# Reshaping an antibody against a Rothia winged helix-turn-helix protein

The target is a winged helix-turn-helix domain-containing protein from Rothia, possibly a single domain of it. The binder, an antibody Fv, is modelled against a mostly helical site.

Target sequence: MSPEPVLSEPSPLPKLHEFMPAVLSYLSDGSVRTSKEIRSAVAEALGLSSRQLAAKLPSGRLVYADRTYWAYKYLEQWGAVKSPQHAHFVIMDKGRGLMVGMHYRRGGCQ

Starting antibody: VH: QVQLQESGPGLVKPSETLSLTCTVSGYSITSVYLDNWIRQPFGKGLEWMGYINNSGETNFNPSLKNRVTISRDTSKNQFSLKLSSVTAADTAVYYCARFELLDPAEYWGQGTTVTVSS VL: DIQMTQSPSSLSASVGDRVTITCRASQDDPPLLNWYQQKPGKAPKLLIYYDDILQSGVPSRFSGSGSGTDYTFTISSLQPEDIATYFCQQLGPNHITFGGGTKLEIK

Predicted starting complex, target first:
Amino acid sequence: MSPEPVLSEPSPLPKLHEFMPAVLSYLSDGSVRTSKEIRSAVAEALGLSSRQLAAKLPSGRLVYADRTYWAYKYLEQWGAVKSPQHAHFVIMDKGRGLMVGMHYRRGGCQ
Amino acid sequence: QVQLQESGPGLVKPSETLSLTCTVSGYSITSVYLDNWIRQPFGKGLEWMGYINNSGETNFNPSLKNRVTISRDTSKNQFSLKLSSVTAADTAVYYCARFELLDPAEYWGQGTTVTVSS
Amino acid sequence: DIQMTQSPSSLSASVGDRVTITCRASQDDPPLLNWYQQKPGKAPKLLIYYDDILQSGVPSRFSGSGSGTDYTFTISSLQPEDIATYFCQQLGPNHITFGGGTKLEIK
Repeated sequence: MSPEPVLSEPSPLPKLHEFMPAVLSYLSDGSVRTSKEIRSAVAEALGLSSRQLAAKLPSGRLVYADRTYWAYKYLEQWGAVKSPQHAHFVIMDKGRGLMVGMHYRRGGCQ
Repeated sequence: QVQLQESGPGLVKPSETLSLTCTVSGYSITSVYLDNWIRQPFGKGLEWMGYINNSGETNFNPSLKNRVTISRDTSKNQFSLKLSSVTAADTAVYYCARFELLDPAEYWGQGTTVTVSS
Repeated sequence: DIQMTQSPSSLSASVGDRVTITCRASQDDPPLLNWYQQKPGKAPKLLIYYDDILQSGVPSRFSGSGSGTDYTFTISSLQPEDIATYFCQQLGPNHITFGGGTKLEIK
């Protein structure tokens, strides 16, 4: 017998701050990527399940898409990526330095 | 370890510009951080004034209505605050602070009191 | 314009009591919410970052929880050295907002 749908349970997704390293890693080759490409790549990199991909905020927005959006928005405002045109993003030199620092500090990134 | 120290005049006349400098010493491992100015009127809460990011871009508290400017001099490891057209309401302790991000660590100056009085 | 409503503004409790402080954001912004302790004459000290992660060296009696617009800070068993003012802070991408603070006193 199937359990009832779990509509009120907390989202089991990674937190916003865990999406940020995945965005940086995807952009680390210096390519300009679209917001859609980033969302797909981060979902794959974090190994999100079908249930996690379908989870919604109270607003009705998909949780993983919302967290990916805010991850690259934070990184943009913090100076780690830039947006050369609408819905396109590229890593900046300081973002590459962060990836190197996280590697050498042995605790920052997955 | 990163250390921050505020410097500047402790007394500013009304209508003038408050100008403070934060000197950063020590080593930061991360290159993604925000350098902030935060103030606290005596007996009151903390008010974020603005930050300057790694790329030199700034964001400011909208309640300060274009009175605030933050700049950086990377050759001296300094960042500065200017607050124009001050009044007695701007009397506060002023802190500079570096917020390292993603693997968070924060470094605060000891604070400097600025009094706006004629 | 984002505001953080922190309550209560002041609180008296006995040593050993469980203490709870709340913050509510005026908007449904993404939650990077931090908690600070400030003792008189000192700069604020970060206790909890990113909602519920305890900063290194902070005693385990401190904790944070919440999501969305509603967040809670808890001291599980109040100690005399915990007398301070406590602040929440929302760390946004292009803005940072502090709550009004909670002055904690021992009865």

Antibody residues carry H: for the heavy chain or L: for the light, and are numbered sequentially along each chain. Unprefixed residues belong to the target. The structures and all effects on binding are computed predictions, not measurements.

The site combines a hydrophobic patch (Met20, Tyr74, Trp78, Leu98) with polar Gln77 and positively charged Lys15, Lys94 and Arg105. Each variant is built on and compared with the baseline, the best design so far.

## L:P30Y and L:G92F

What happens when CDR-L1 and CDR-L3 each gain an aromatic ring? Predicted binding is about the same. L:Tyr30 leans on Arg67, whereas the proline met Trp70, and L:Phe92 only grazes Tyr74. The extra bulk seems to find little to grip, and neither swap is kept.

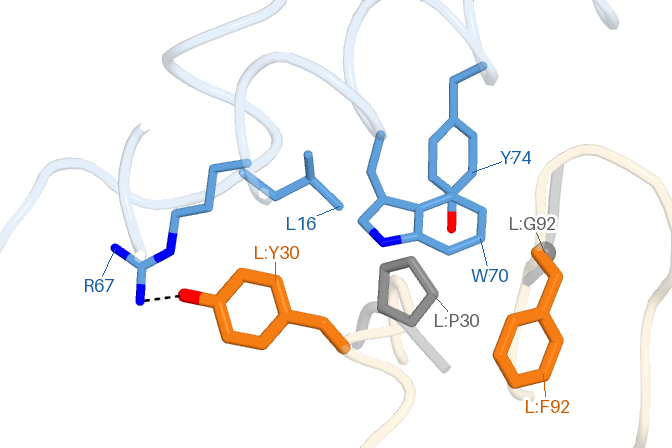
L:P30Y and L:G92F near Arg67, Trp70 and Tyr74, with old side chains gray, new ones orange and target residues blue. The close-ups each come from a single predicted structure, whose polar contacts are dashed; a bond that most other predictions lack is treated as absent in the text.

## H:L101E and L:L32I

Can glutamate in CDR-H3 and isoleucine in CDR-L1 stand in for leucines? Predicted affinity falls sharply, and the variant cannot be placed reliably. Both leucines contact Trp78 in the baseline, with L:Leu32 also reaching Leu16 and Tyr74. Burying a charge there is probably costly, though isoleucine's different branching may contribute.

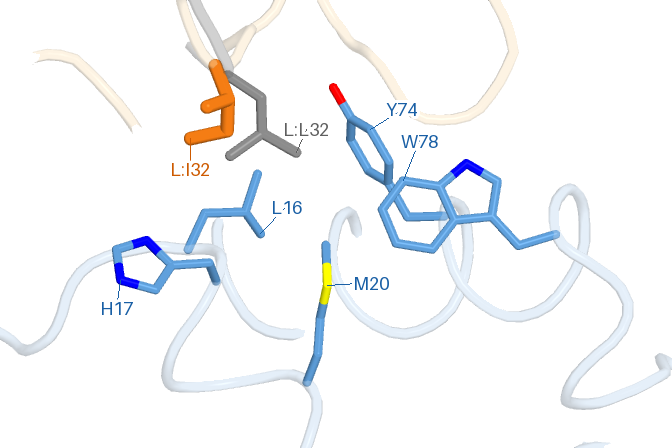
L:L32I laid onto the earlier pose, beside Leu16, Tyr74 and Trp78.

## L:G92V and L:N94Y

How does CDR-L3 respond to larger side chains? The variant is predicted to bind worse. L:Val92 hardly reaches Tyr74, while L:Tyr94 lies against Gln77 as the asparagine did. Gln77 trades its hydrogen bond with H:Asn59 for one with H:Tyr51 and loses L:Pro93, suggesting that the bulk disturbs neighboring contacts.

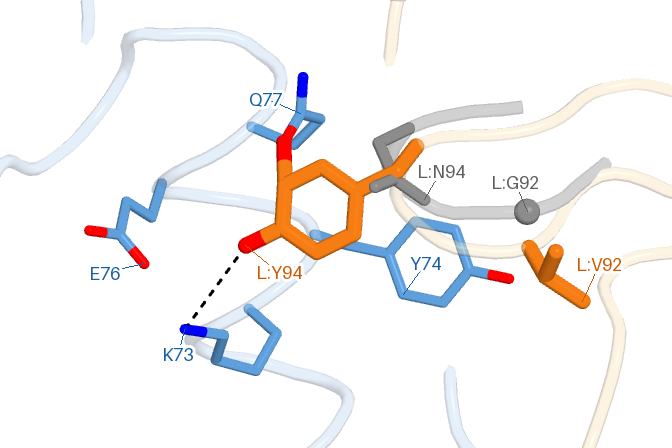
L:N94Y and L:G92V with Tyr74 and Gln77.

## H:Y51S, H:N59S and L:L91R

What about serines in CDR-H2 with an arginine in CDR-L3? The calculation disfavors them. H:Ser51 drops the tyrosine's faint contacts, while H:Ser59 preserves the hydrogen bond to Gln77. L:Arg91 keeps the backbone bond to Tyr74, but both it and L:Leu32 lose Trp78, which may explain the decline.

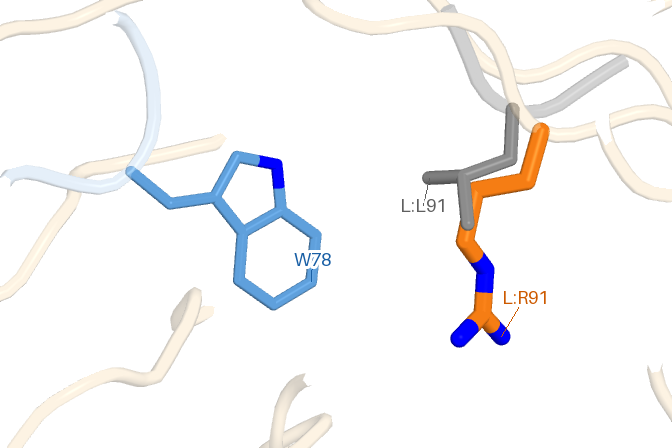
L:L91R beside Trp78.

## L:P30F, L:L91Y and L:P93S

Suppose the light chain takes two aromatics and a serine: what follows? Predicted binding is weaker. L:Phe30 leaves Trp70 for Leu57 and Arg67, and L:Tyr91 rests against Tyr74 and Trp78. L:Ser93 gains a backbone bond to Gln77 but lacks the proline's packing with Tyr74 and Gln77. H:Asn59 and L:Asn94 also release Gln77, so the losses may outweigh the gains.

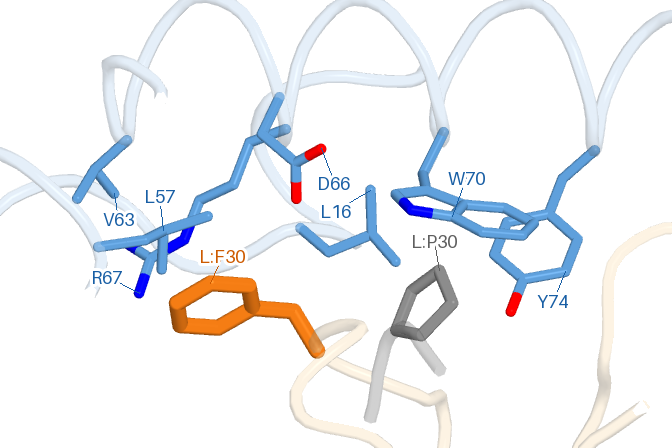
L:P30F among Leu57, Arg67 and Trp70.

## H:I29M, H:L101F and L:N94L

How do new hydrophobic residues in CDR-H1, CDR-H3 and CDR-L3 fare? Predicted affinity falls. H:Phe101 extends beyond Trp78 to Met20, Leu75 and Leu98, and H:Met29 remains marginal at Arg105. L:Leu94 loosens from Gln77, and L:Leu32 loses Trp78. Broader contact at one position need not improve the whole interface.

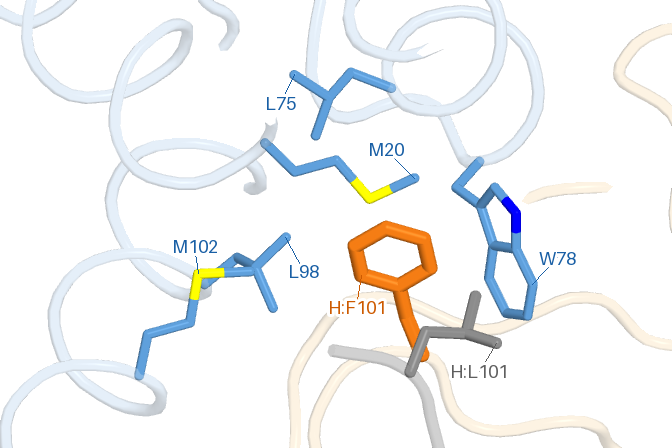
H:L101F with Met20, Leu75, Trp78 and Leu98.

## H:L34K and L:L91I

What if leucines in CDR-H1 and CDR-L3 become lysine and isoleucine? This pair is disfavored by the calculation. Both positions still contact Trp78, but H:Asn53 and L:Leu32 lose it, and H:Asn59 releases Gleft Gln77. Lysine's charge may be poorly accommodated in this hydrophobic neighborhood.

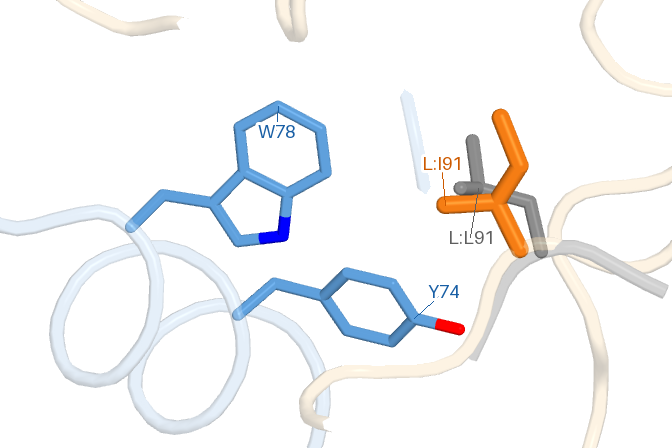
L:L91I next to Tyr74 and Trp78.

## H:L34F, L:P30L and L:I53V

Does resizing nonpolar residues in CDR-H1, CDR-L1 and CDR-L2 matter? Predicted binding is much weaker. H:Phe34 retains Trp78, but H:Asn53 and L:Leu32 again lose it, so the fit here may depend on shape as well as charge. L:Leu30 gives up Trp70 without finding a steady partner, and L:Val53 stays marginal at His17.

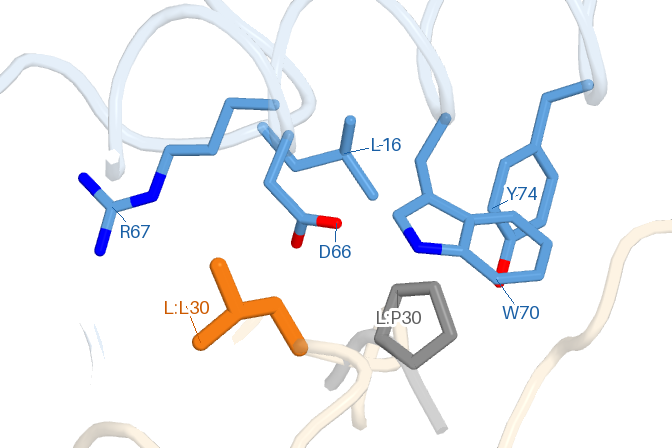
L:P30L near Leu16, Trp70 and Tyr74.

## H:S31N, H:L102R and L:G92I

What does arginine do in CDR-H3, alongside swaps in CDR-H1 and CDR-L3? The variant is predicted to bind worse, and its pose shifts. H:Arg102 abandons the leucine's contacts with Met20 and Trp78 and bonds to the backbone of Gly97 and Val100. H:Asn31 loses the serine's bond to the Lys94 backbone, while the L:Ile92 backbone gains one to Gln77. The new bonds apparently fail to compensate.

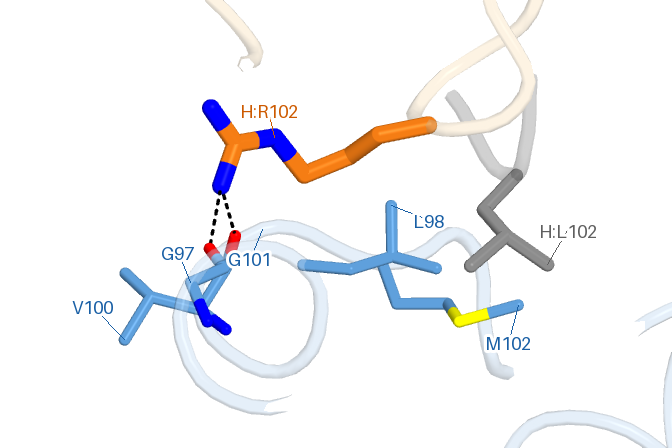
H:L102R near Gly97, Leu98 and Val100, with the old binder laid onto the new pose.

## L:P30S and L:N94T

Do small hydroxyl side chains suit CDR-L1 and CDR-L3? Predicted affinity holds roughly steady, and the baseline stays. L:Ser30 only brushes Trp70 and its neighbors, while L:Thr94 maintains contact with Gln77. The proline's packing against Trp70 therefore looks dispensable.

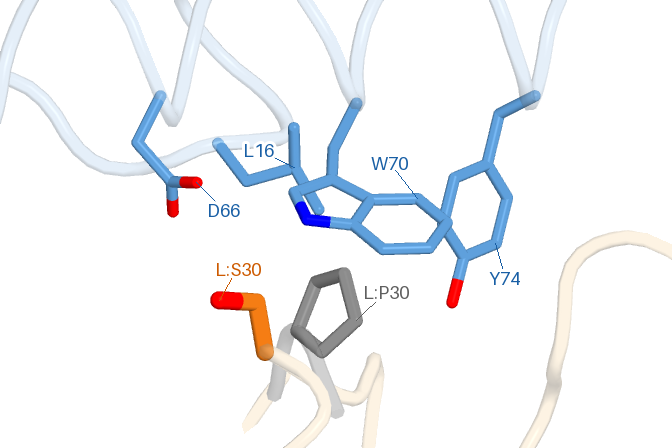
L:P30S with Leu16, Asp66, Trp70 and Tyr74.

## H:S31G, H:L34F and L:G92A

What comes of glycine and phenylalanine in CDR-H1, plus alanine in CDR-L3? The calculation strongly disfavors this variant, leaving no trustworthy pose from which to read contacts. Glycine removes the serine that bonded to the Lys94 backbone. H:L34F has now appeared in two steep declines, hinting at crowding near Trp78 without proving it.

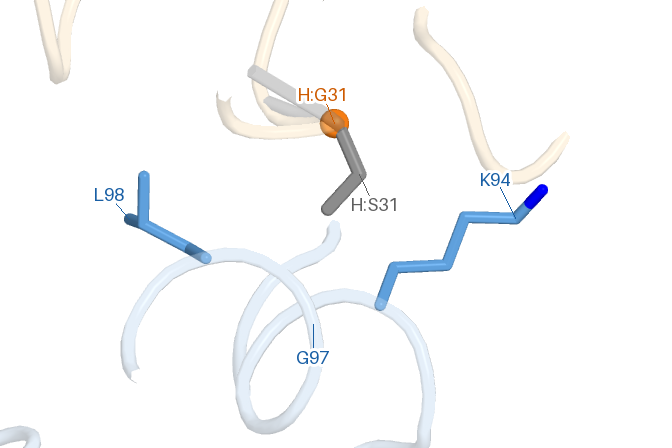
H:S31G laid onto the earlier pose, near Lys94, Gly97 and Leu98.

## H:I29K, H:N54S and L:P30Y

How do lysine in CDR-H1, serine in CDR-H2 and tyrosine in CDR-L1 combine? Predicted binding is stronger, and all three swaps enter the baseline. Where isoleucine scarcely reached Arg105, H:Lys29 lies along it and forms a backbone hydrogen bond, despite their like charges. H:Ser54 keeps Lys94 and adds a bond to the Trp78 backbone. L:Tyr30 loses Trp70 and merely skims Tyr74, so the heavy-chain swaps are the likelier contributors, though neither is tested alone.

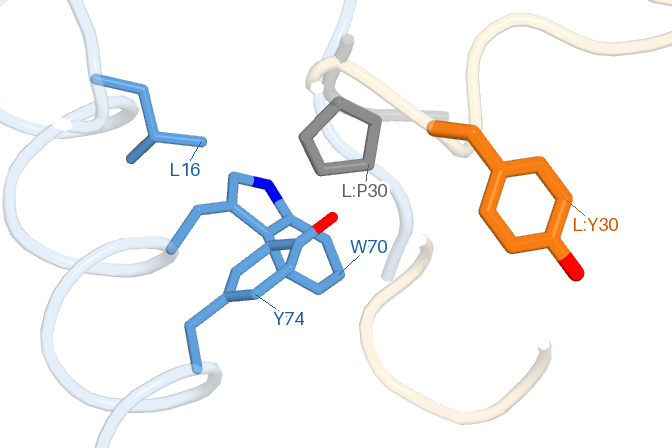
L:P30Y beside Leu16, Trp70 and Tyr74.

## L:L91I and L:P93S

How does this baseline take isoleucine and serine in CDR-L3? Predicted affinity falls. The backbone bonds to Tyr74 and Gln77 survive, but L:Ile91 loses Trp78 and L:Ser93 lacks the proline's contact with Tyr74. Reduced packing against these rings is a plausible cause.

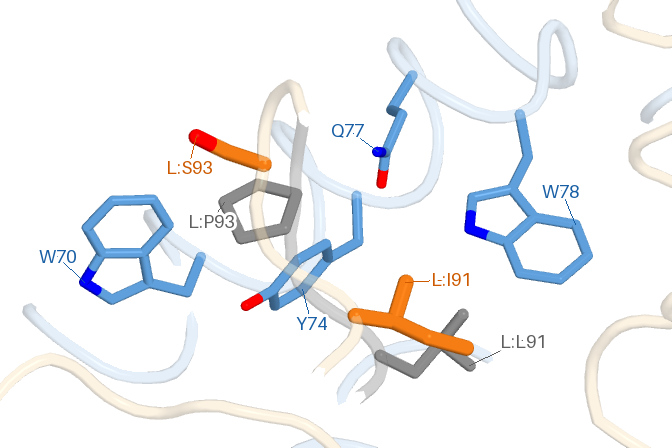
L:P93S and L:L91I with Trp70, Tyr74, Gln77 and Trp78.

## L:P31D, L:I53K and L:H95V

What if CDR-L1 and CDR-L2 gain charges while CDR-L3 gains valine? Predicted binding changes little, so nothing is carried forward. L:Asp31 meets Lys15, L:Lys53 retains His17, and L:Val95 has no steady partner. A salt bridge forms between L:Asp51 and Lys15, perhaps offset by lost heavy-chain contacts at Met20, Gly79 and Arg105.

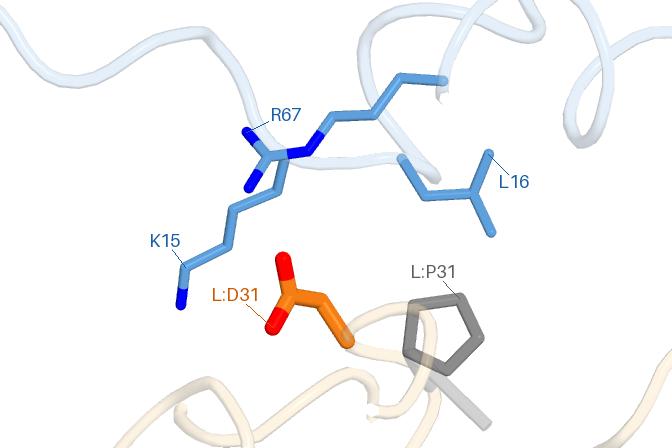
L:P31D near Lys15, Leu16 and Arg67, with the old binder laid onto the new pose.

## H:S54I and L:P93G

What results from enlarging a CDR-H2 residue and trimming one in CDR-L3? The calculation has no clear preference, and the baseline stands. H:Ile54 exchanges the bond to the Trp78 backbone for contact with Gly79. L:Gly93 sheds most of the proline's interactions, and L:Leu91 loses its bond to Tyr74. The contacts do not explain why this costs so little.

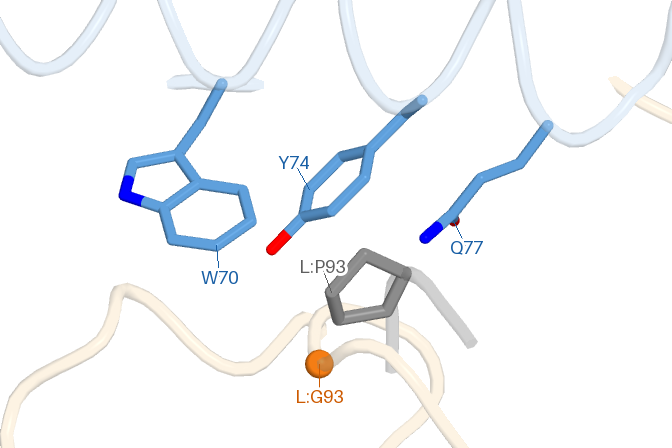
L:P93G near Trp70, Tyr74 and Gln77.

## H:F99V, L:L91I and L:P93S

What happens when valine in CDR-H3 joins the earlier isoleucine and serine pair? The variant is predicted to bind far worse. H:Val99 still reaches Trp78, but L:Ile91 loses all steady contact, L:Ser93 keeps only its backbone bond to Gln77, and the salt bridge from H:Asp103 to Arg105 disappears. Since the pair alone is less damaging, the ring of H:Phe99 probably helps support the interface.

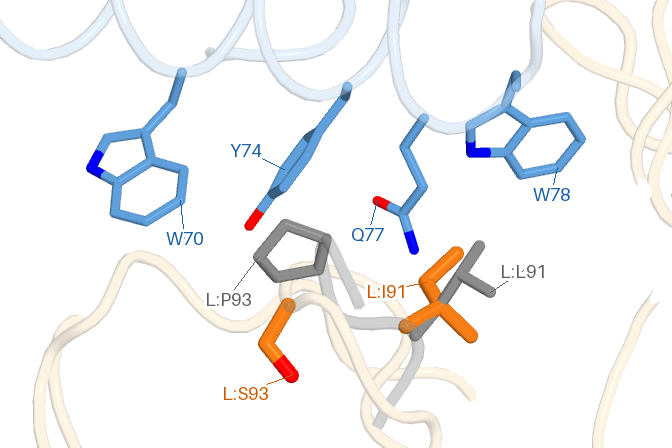
L:P93S and L:L91I beside Trp70, Tyr74, Gln77 and Trp78.

## H:T30N, L:L91I and L:G92F

How does that isoleucine fare with a neighboring phenylalanine and an asparagine in CDR-H1? Predicted affinity is essentially unchanged, and the swaps are set aside. H:Asn30 eases away from Leu98, and L:Phe92 loses the glycine's backbone bond to Gln77, which bonds to H:Asn59 again. L:Ile91 holds both Tyr74 and Trp78, so its effect seems to depend on its companions.

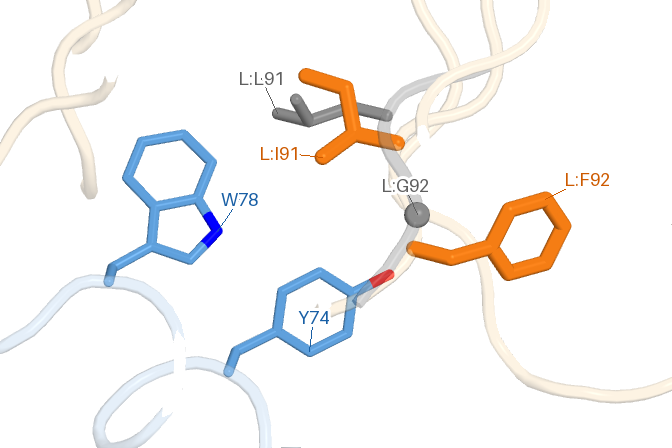
L:L91I and L:G92F with Tyr74 and Trp78.

## H:T30N and L:I53K

What about pairing the CDR-H1 asparagine with lysine in CDR-L2? Predicted affinity rises, and this variant becomes the baseline. H:Asn30 contacts Leu98 as threonine did, while L:Lys53 draws back from His17. The benefit may be indirect: L:Asp51 forms a salt bridge with Lys15, L:Leu32 regains Trp78, and H:Asn59 bonds to Gln77. Each swap also appears in an earlier neutral variant, and neither can be credited alone.

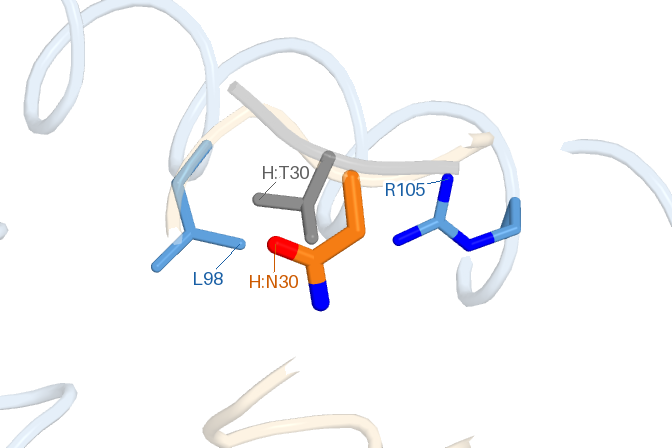
H:T30N near Leu98 and Arg105.

## The design with H:I29K, H:T30N, H:N54S, L:P30Y and L:I53K

The best design overall carries these five swaps. It is predicted to bind better than the start, and its interface is modelled with confidence.

Final antibody: VH: QVQLQESGPGLVKPSETLSLTCTVSGYSKNSVYLDNWIRQPFGKGLEWMGYINSSGETNFNPSLKNRVTISRDTSKNQFSLKLSSVTAADTAVYYCARFELLDPAEYWGQGTTVTVSS VL: DIQMTQSPSSLSASVGDRVTITCRASQDDYPLLNWYQQKPGKAPKLLIYYDDKLQSGVPSRFSGSGSGTDYTFTISSLQPEDIATYFCQQLGPNHITFGGGTKLEIK

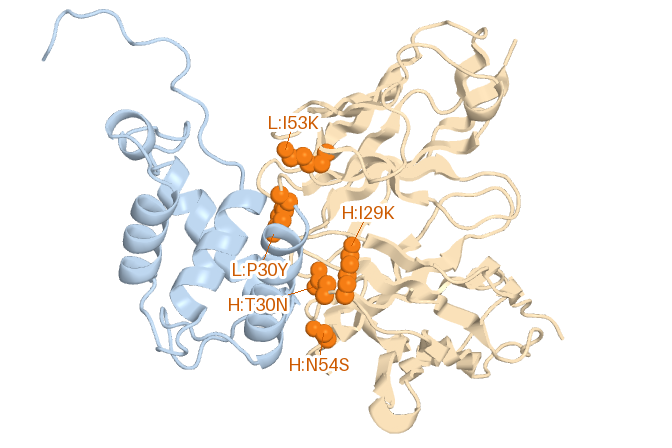
The final complex, with the target pale blue, the binder pale orange and changed side chains as orange spheres.

## What this target wants from a binder

The predictions favor a close hydrophobic fit around Trp78, supplied by H:Val32, H:Leu34, H:Leu101, H:Leu102, L:Leu32 and L:Leu91, with apparent support from H:Phe99. Around that core they favor small polar residues: H:Ser31, H:Asn53 and H:Ser55 bond to the target's backbone, and H:Asn59 to Gln77. Acidic side chains meet the basic ones, with H:Asp103 at Arg105, and L:Asp51 and L:Asp52 at Lys15.

The calculations argue against replacing the core leucines with charged or aromatic residues, shrinking H:Phe99 or giving up H:Ser31, although these lessons come from combined swaps. Peripheral positions such as L:30 look more forgiving, and both predicted gains come from adjusting the rim while leaving the core side chains in place.